The target was a DUF6922 domain-containing protein from Capnocytophaga. Its binding site was largely helical, with hydrophobic and aromatic side chains lying among charged ones and short stretches of loop alongside.

Target sequence: MKSAFLDKKFRDCIHPRVFWDCNFEELDIKKDKVFIIGRVLMRGTDKEIHFIEDNFSLKEIKEAVEKSTEVDDICVNYYRKLYLYESRRK

The binder was an antibody Fv, with heavy-chain (HC) and light-chain (LC) variable domains numbered sequentially along each chain.

Starting design: VH: EVQLVESGGGLVQPGGSLRLSCAASGYLFRREEINWVRQAPGKGLEWVGRIMMVIGDPQYSGKFKGRFTISADTSKNTAYLQMNSLRAEDTAVYYCARQSIGLPYKGGVWGQGTLVTVSS VL: DIQMTQSPSSLSASVGDRVTITCRSSQSKTESNKKKYKEWYQQKPGKAPKLLIYKASNLQSGVPSRFSGSGSGTDFTLTISSLQPEDFATYYCFQRRVDFTTFGQGTKVEIK

Predicted starting complex, target first:
Amino acid sequence: MKSAFLDKKFRDCIHPRVFWDCNFEELDIKKDKVFIIGRVLMRGTDKEIHFIEDNFSLKEIKEAVEKSTEVDDICVNYYRKLYLYESRRK
Amino acid sequence: EVQLVESGGGLVQPGGSLRLSCAASGYLFRREEINWVRQAPGKGLEWVGRIMMVIGDPQYSGKFKGRFTISADTSKNTAYLQMNSLRAEDTAVYYCARQSIGLPYKGGVWGQGTLVTVSS
Amino acid sequence: DIQMTQSPSSLSASVGDRVTITCRSSQSKTESNKKKYKEWYQQKPGKAPKLLIYKASNLQSGVPSRFSGSGSGTDFTLTISSLQPEDFATYYCFQRRVDFTTFGQGTKVEIK
């Protein structure tokens, strides 16, 4: 249920153009998490990036960008620092 | 639409201090950075440093480390460049510029610049 | 410090000419093969710089298609396929990574 709901939100919020090179309908928000996060953070609109930030923990995002081949070093560095910044405030 | 306005430039004596402001109007996204870039008269562009508006964490060109401090006040949508121990070679127009991390097409927002003249 | 060297430092050209400006960075032994920002800026006297090219080859919105960028490794180029009167300006390359940021020294394009 949680996974199916998140997958529906993904399809409602993210435009297929972000994934021009693959079959968008076959992407799975759980199985393809690292790929989806990295691609959206580098190619998405502000709204699409907010979807990622609202629906994944900062730890999940940080770990995804560290593994992803989609992101540049500046993006990786940003989410590492954001994770540390938010951790210190809690 | 975001606009940037620098202020605080002027005439200052060698050894003096000056604080520049970069006020942003409009919305700044959390992944926004403000960069400081200067240009001495008749010379090229020189990157001074940057700051992430929400996280902070300023970074500097090694040339200015120790004399210049960059800060941000997110409640005022403003970044600052504090310049100390000013020298004649610091005479320049100082620009601030926005960059969005991972979205460089949102780049190209620059202020009009503010002139700093260091002269006795 | 990492340096960017542009060539030429200045050039004279006529309307309609093809112009190529090259930028080379001094290479660190640190090899992150991850992406880095390589950009081209145009600046006219008394004005702030204007972004033309981002990520080495992508044209910024509103920039005419006569501008193009290419590059690999430590070298990247800006090409103006047919120079127009409004293109007489100074051009700067720019490189950014996590660990350094720098501009080239500039290339002044003047009317012949």

All structures were computed, and each verdict on binding came from calculation rather than measurement. At the outset, the HC loops covered target I49, Y78 and L82 and formed salt bridges with D46 and K81, while the LC lay against target D72, D73 and I74. Each mutant was made from, and compared with, the best design so far, called the template.

## Mutant 1: HC I34V, HC L103G, LC R97G

Combining HC I34V, HC L103G and LC R97G improved predicted binding. In CDR-H3, L103 had only grazed target M42, G44 and I49, whereas G103 formed a backbone-to-backbone hydrogen bond with target L41. Glycine's flexibility may have let the loop approach more closely. HC residue 34 had no steady contact in either form, and LC residue 97 remained peripheral. Elsewhere, HC R31 gained a salt bridge with target D46. All three replacements entered the template, their separate contributions unknown.

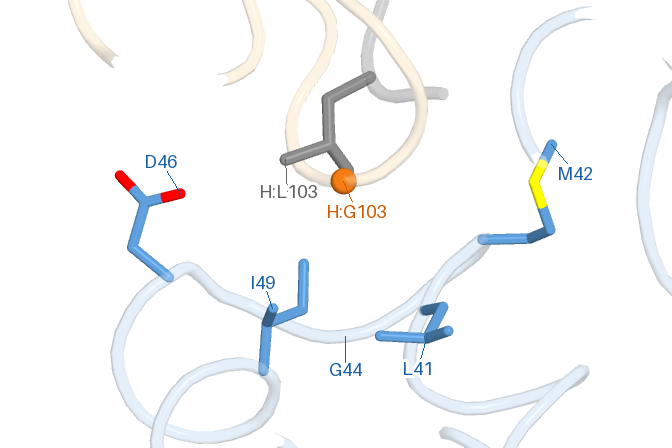
HC L103G beside target L41, M42, G44 and I49, with the old side chain gray, the new residue orange and the target's residues blue. Dashes in these pictures mark polar contacts in a single prediction; the text counts only contacts that most of the models share.

## Mutant 2: HC R31L, HC D57E

With HC R31L and HC D57E, the modelled interaction became weaker. In CDR-H1, R31 had both packed against target I49 and Y78 and paired with D46. Leucine preserved the packing and added target Y79, but could not form the salt bridge. Since E57 in CDR-H2 kept the aspartate's bridge to target K81, the missing positive charge was the likelier cause. The template was retained.

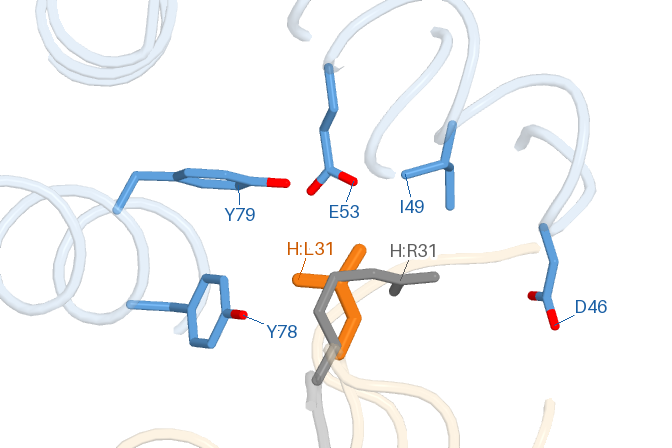
HC R31L with target D46, I49, E53, Y78 and Y79.

## Mutant 3: HC R31V, HC D57A

The mutant carrying HC R31V and HC D57A scored far below the template in predicted binding. It could not be placed reliably on the target, so its contacts were unknown. Both replacements shortened a side chain and removed a charge, ruling out the salt bridges to target D46 and K81 together. Neither was kept.

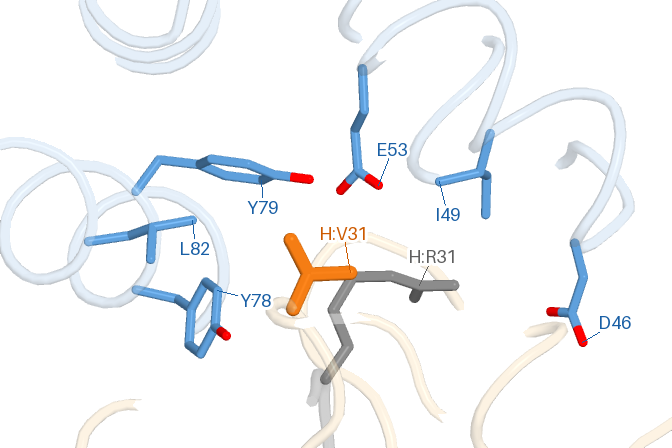
HC R31V with target D46, I49, Y78 and Y79.

## Mutant 4: HC I101F, LC N33L, LC R96I

Predicted affinity was much lower after HC I101F, LC N33L and LC R96I. In CDR-H3, I101 had packed against both target I74 and Y78, but phenylalanine reached only I74, suggesting that the rigid ring fitted less well. In CDR-L3, I96 still touched target I74 but lacked arginine's charge near the acidic D72 and D73. L33 lost the asparagine's faint contacts, and LC K35 lost a backbone hydrogen bond to target V71. The set was discarded.

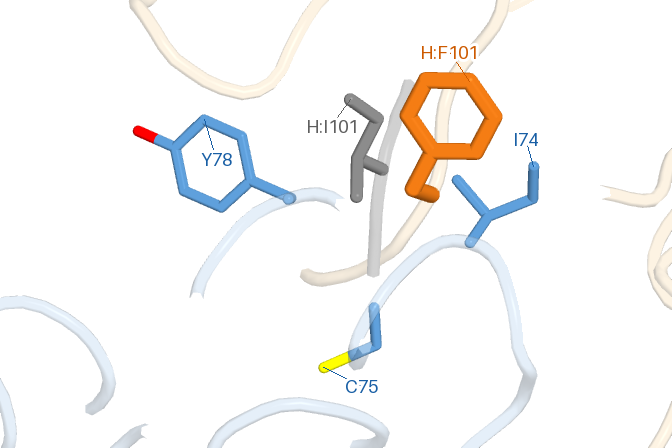
HC I101F with target I74, C75 and Y78.

## Mutant 5: HC I101V, LC Y37H, LC G97I

The replacements HC I101V, LC Y37H and LC G97I reduced predicted binding. Valine preserved the contacts with target I74 and Y78, so the visible losses lay in the LC. H37 in CDR-L1 packed against target I74 instead of D72, and I97 made no steady contact. LC K34 also lost hydrogen bonds to the backbone of target V65, E66 and S68, hinting that CDR-L1 had been disturbed. The template stood.

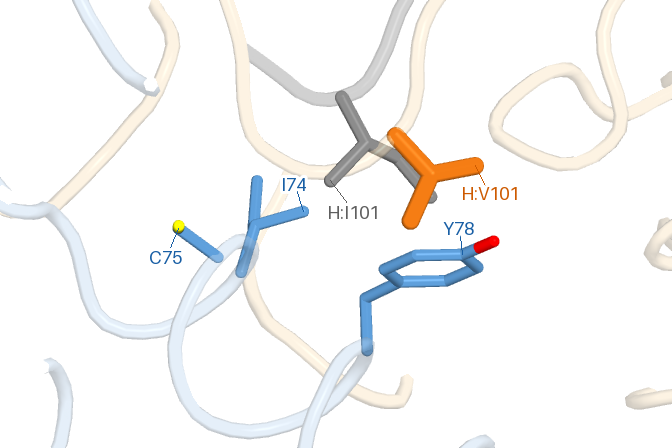
HC I101V with target I74, C75 and Y78.

## Mutant 6: HC V54Y, HC K106R

Introducing HC V54Y and HC K106R made the modelled interaction stronger. V54 in CDR-H2 had scarcely reached target Y85. Tyrosine packed against target L82 and Y85 and hydrogen-bonded to E86 and R89, its ring and hydroxyl suiting a surface where nonpolar and charged groups met. R106 simply maintained the lysine's salt bridge with target D46, so Y54 probably supplied the gain, which came despite HC R30 losing contact with target E53 and L82. Both replacements were carried forward.

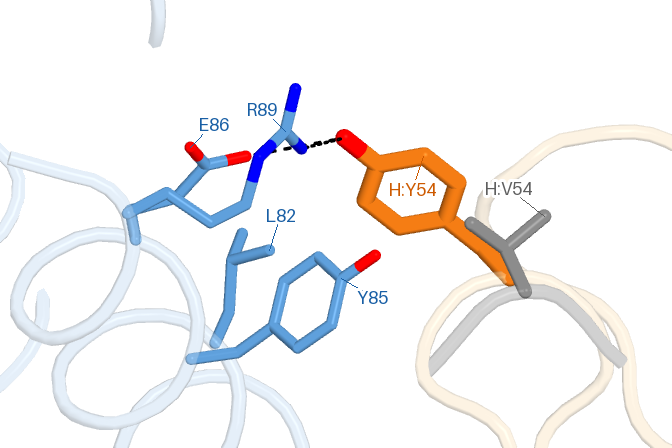
HC V54Y with target L82, Y85, E86 and R89.

## Mutant 7: HC R31D, LC K35N, LC V98L

The modelled interface deteriorated sharply with HC R31D, LC K35N and LC V98L. R31 had been bridging to target D46 and E53, which would be expected to repel an aspartate, and D31 kept only the packing against Y78. N35 lost the lysine's contacts with target E70 and V71, while L98 lost the valine's backbone hydrogen bond to D73 and packing against I74. The binder shifted, with losses in both chains, and the mutant was set aside.

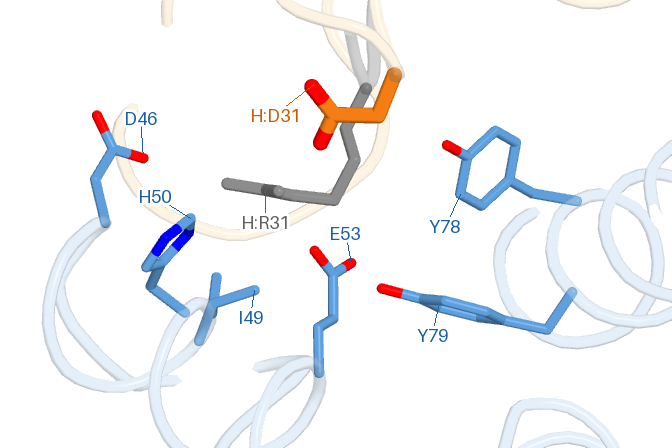
HC R31D with target D46, I49, E53 and Y78.

## Mutant 8: HC R31D, LC R96L

Pairing HC R31D with LC R96L greatly reduced predicted binding. The Fv adopted a different pose, in which D31 had left target D46 and E53 for a salt bridge with R88 and a backbone hydrogen bond to K81. L96 still packed against target I74. The new salt bridge evidently did not compensate, and charge reversal beside an acidic patch may have driven the move. The template was unchanged.

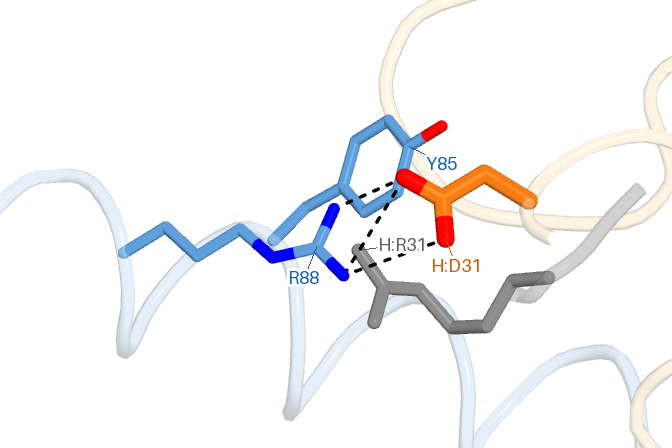
HC R31D with target Y85 and R88, the old binder laid onto the new pose.

## Mutant 9: HC M52F, HC Q99R, HC G102V

Predicted affinity was higher with HC M52F, HC Q99R and HC G102V. In CDR-H2, M52 had packed against target Y78 and K81, whereas phenylalanine lay against I74, N77 and Y78. In CDR-H3, valine turned the glycine's glancing contacts into packing against target L41, M42 and I49. Both plausibly buried more hydrophobic surface, although HC I101 no longer packed against target I74. Residue 99 made no steady contact before or after. All three joined the template.

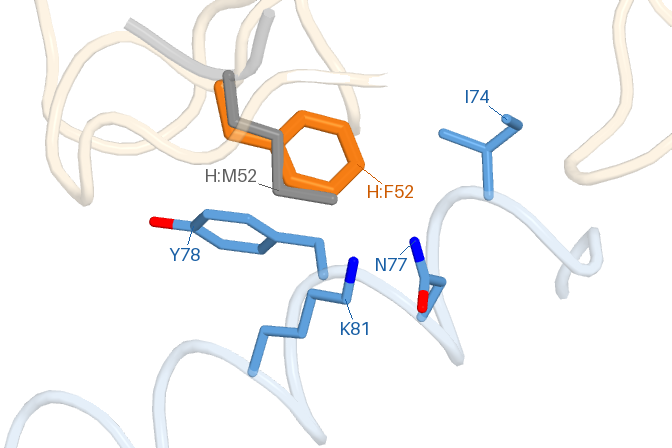
HC M52F with target I74, N77, Y78 and K81.

## Mutant 10: HC R31E, HC Y54W, HC D57Q

A mutant with HC R31E, HC Y54W and HC D57Q scored far below the new template in predicted binding. No dependable pose emerged, so any explanation rested on the template's contacts. Glutamate reversed the charge that had paired with target E53, tryptophan lacked the hydroxyl suited to E86 and R89, and glutamine could not form a salt bridge with K81. None was adopted.

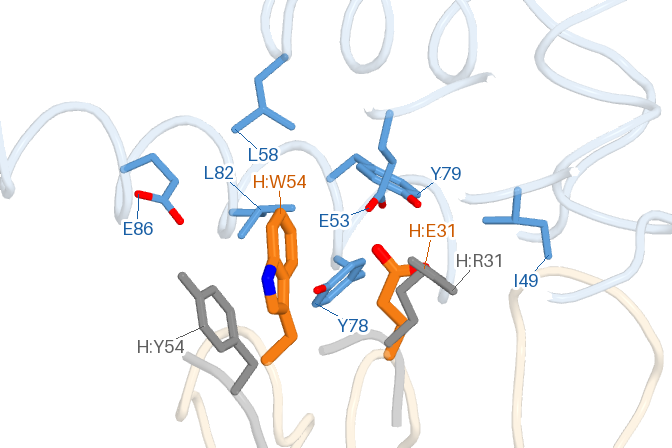
HC Y54W and HC R31E, laid onto the template's pose, with target I49, E53, Y78, L82 and E86.

## Mutant 11: HC G103Y, LC R96N, LC F100K

The modelled interaction weakened with HC G103Y, LC R96N and LC F100K. Y103 kept the backbone bond to target L41, so that bond did not require glycine. It also packed against target M42 and R43, while HC P104 lost its R43 contact. The clearer losses were in CDR-L3: N96 gave up the arginine's salt bridge with target D72 and only brushed I74, and K100 lost the phenylalanine's packing against D73. The template was kept.

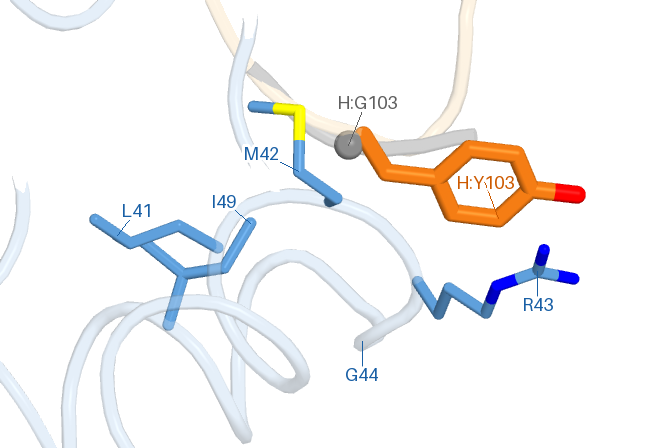
HC G103Y with target L41, M42 and R43.

## Mutant 12: HC D57Y, LC E31H

Predicted binding was essentially unchanged by HC D57Y and LC E31H. Tyrosine packed against target K81 without the aspartate's salt bridge, and H31 in CDR-L1 made a faint new contact with target D73. LC K55 also no longer sat close to the like-charged target R43. The bridge to K81 therefore appeared dispensable, though small gains may have masked its loss. The replacements were not carried forward.

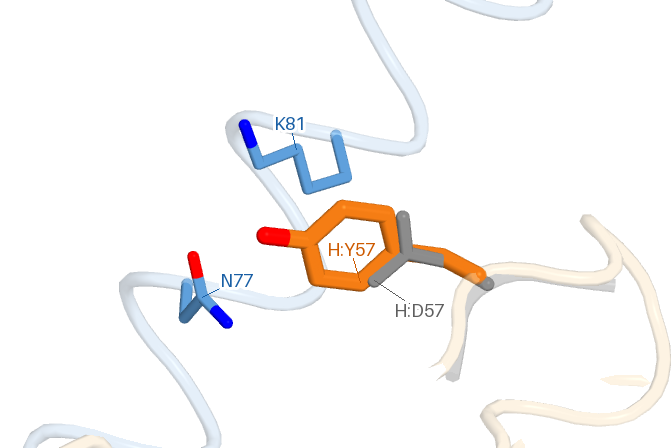
HC D57Y with target N77 and K81.

## Mutant 13: HC R30E, HC R31D, HC P104S

Together, HC R30E, HC R31D and HC P104S gave much lower predicted affinity. The complex could not be modelled with confidence. In the template, R30 and R31 had paired with target E86 and E53, respectively, so two acidic residues probably turned attraction into repulsion. Serine also removed the proline ring that had rested against target R43. The mutant was dropped.

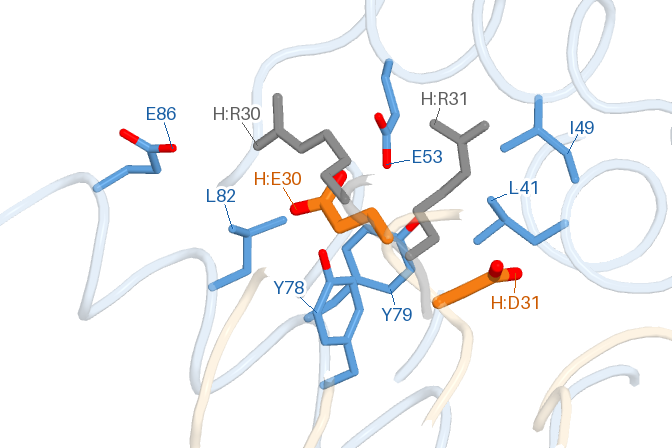
HC R31D and HC R30E, laid onto the template's pose, with target I49, E53, Y78 and E86.

## Mutant 14: HC I101Y, HC V102R

With HC I101Y and HC V102R, the modelled interface deteriorated markedly. Y101 added target I74 to the existing Y78 contact. R102 packed against target I49, C75 and Y78, paired with E53 and hydrogen-bonded to Y79, but abandoned L41 and M42. The binder shifted, HC R30 lost its bonds to target Y78 and E86, and HC R31 lost its packing against I49. The larger side chains apparently made new contacts at the expense of established ones, and neither was retained.

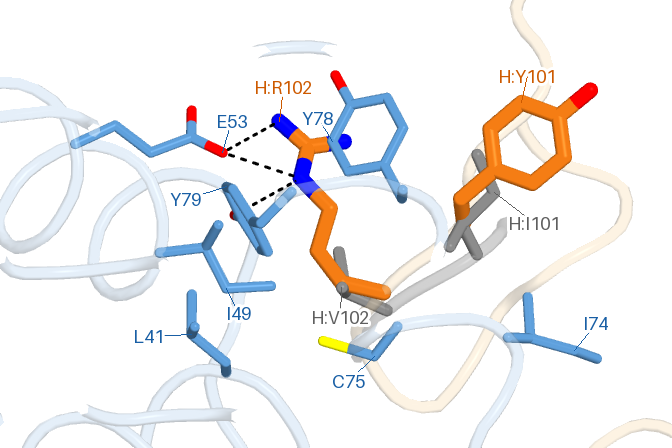
HC V102R and HC I101Y with target L41, I49, E53, I74, Y78 and Y79.

## Mutant 15: HC F52M, HC Y54I, LC K36G

Predicted binding fell with HC F52M, HC Y54I and LC K36G. Restoring methionine exchanged contacts with target I74 and N77 for one with K81. I54 touched only target Y85, losing L82 and the hydrogen bonds to E86 and R89. G36 lost the lysine's contacts with target V71 and D72. The result was consistent with a benefit from both CDR-H2 aromatic residues but isolated neither, and the template remained.

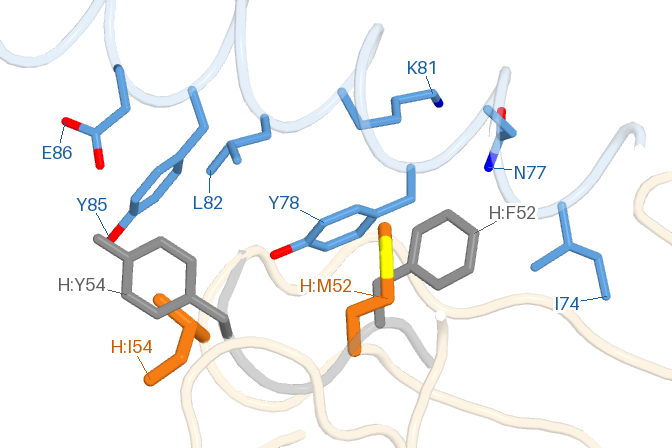
HC Y54I and HC F52M with target I74, N77, Y78, L82, Y85 and E86.

## Mutant 16: HC R30E, HC I101Q

The combination of HC R30E and HC I101Q made the modelled interaction far weaker. E30 kept the backbone hydrogen bond to target Y78, but lost the salt bridge with E86 and placed its negative charge near E53. Q101 still packed against target Y78, though with a polar amide in a hydrophobic setting. Repulsion was the most visible explanation, and both replacements were rejected.

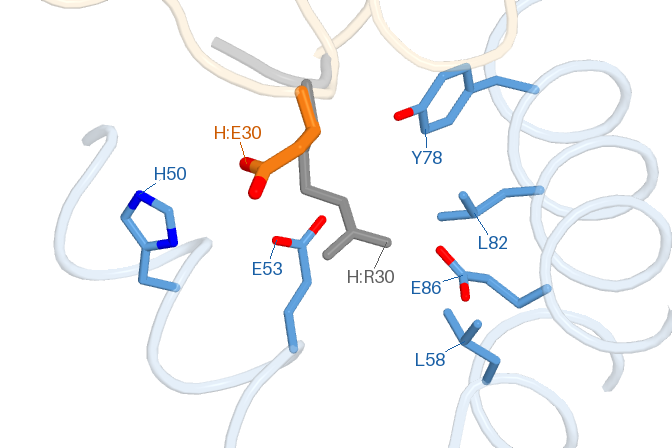
HC R30E with target H50, E53, Y78 and E86.

## The best design and the target's preferences

Mutant 9 was the best overall, with a confidently modelled interface and predicted binding far above that of the starting design. It carried HC I34V, M52F, V54Y, Q99R, G102V, L103G and K106R, together with LC R97G.

Final design: VH: EVQLVESGGGLVQPGGSLRLSCAASGYLFRREEVNWVRQAPGKGLEWVGRIFMYIGDPQYSGKFKGRFTISADTSKNTAYLQMNSLRAEDTAVYYCARRSIVGPYRGGVWGQGTLVTVSS VL: DIQMTQSPSSLSASVGDRVTITCRSSQSKTESNKKKYKEWYQQKPGKAPKLLIYKASNLQSGVPSRFSGSGSGTDFTLTISSLQPEDFATYYCFQRGVDFTTFGQGTKVEIK

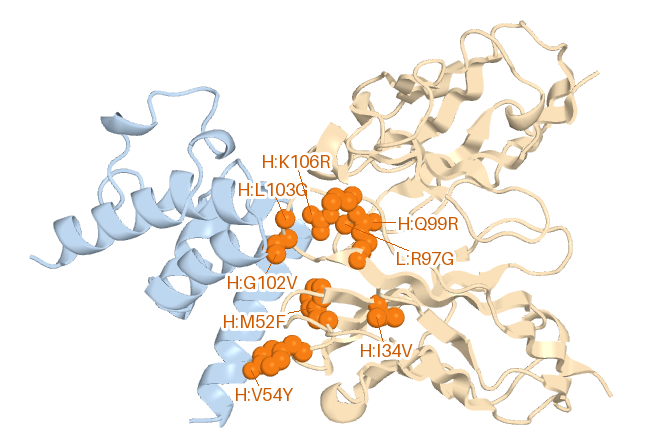
The whole final complex, with the target pale blue, the binder pale orange and side chains that differ from the start as orange spheres.

The predictions favored a hydrophobic centre with matched charges around it, although no replacement was tested alone. Target I74 and Y78 were best served by phenylalanine at HC 52 and isoleucine at HC 101. Target L41, M42 and I49 suited a compact valine at HC 102, beside the backbone hydrogen bond from HC 103. Tyrosine at HC 54 combined packing against target L82 and Y85 with hydrogen bonds to E86 and R89.

Around this centre, the models favored arginines at HC 30, HC 31 and LC 96, facing target E86, E53 and D72. LC K36, Y37, V98 and F100 held the target stretch from V71 to I74, while the charge at HC 57 seemed negotiable. The predictions argued against acidic residues at HC 30 or 31, loss of the arginine at HC 31 or LC 96, and bulky side chains at HC 101 or 102, even when these brought additional contacts.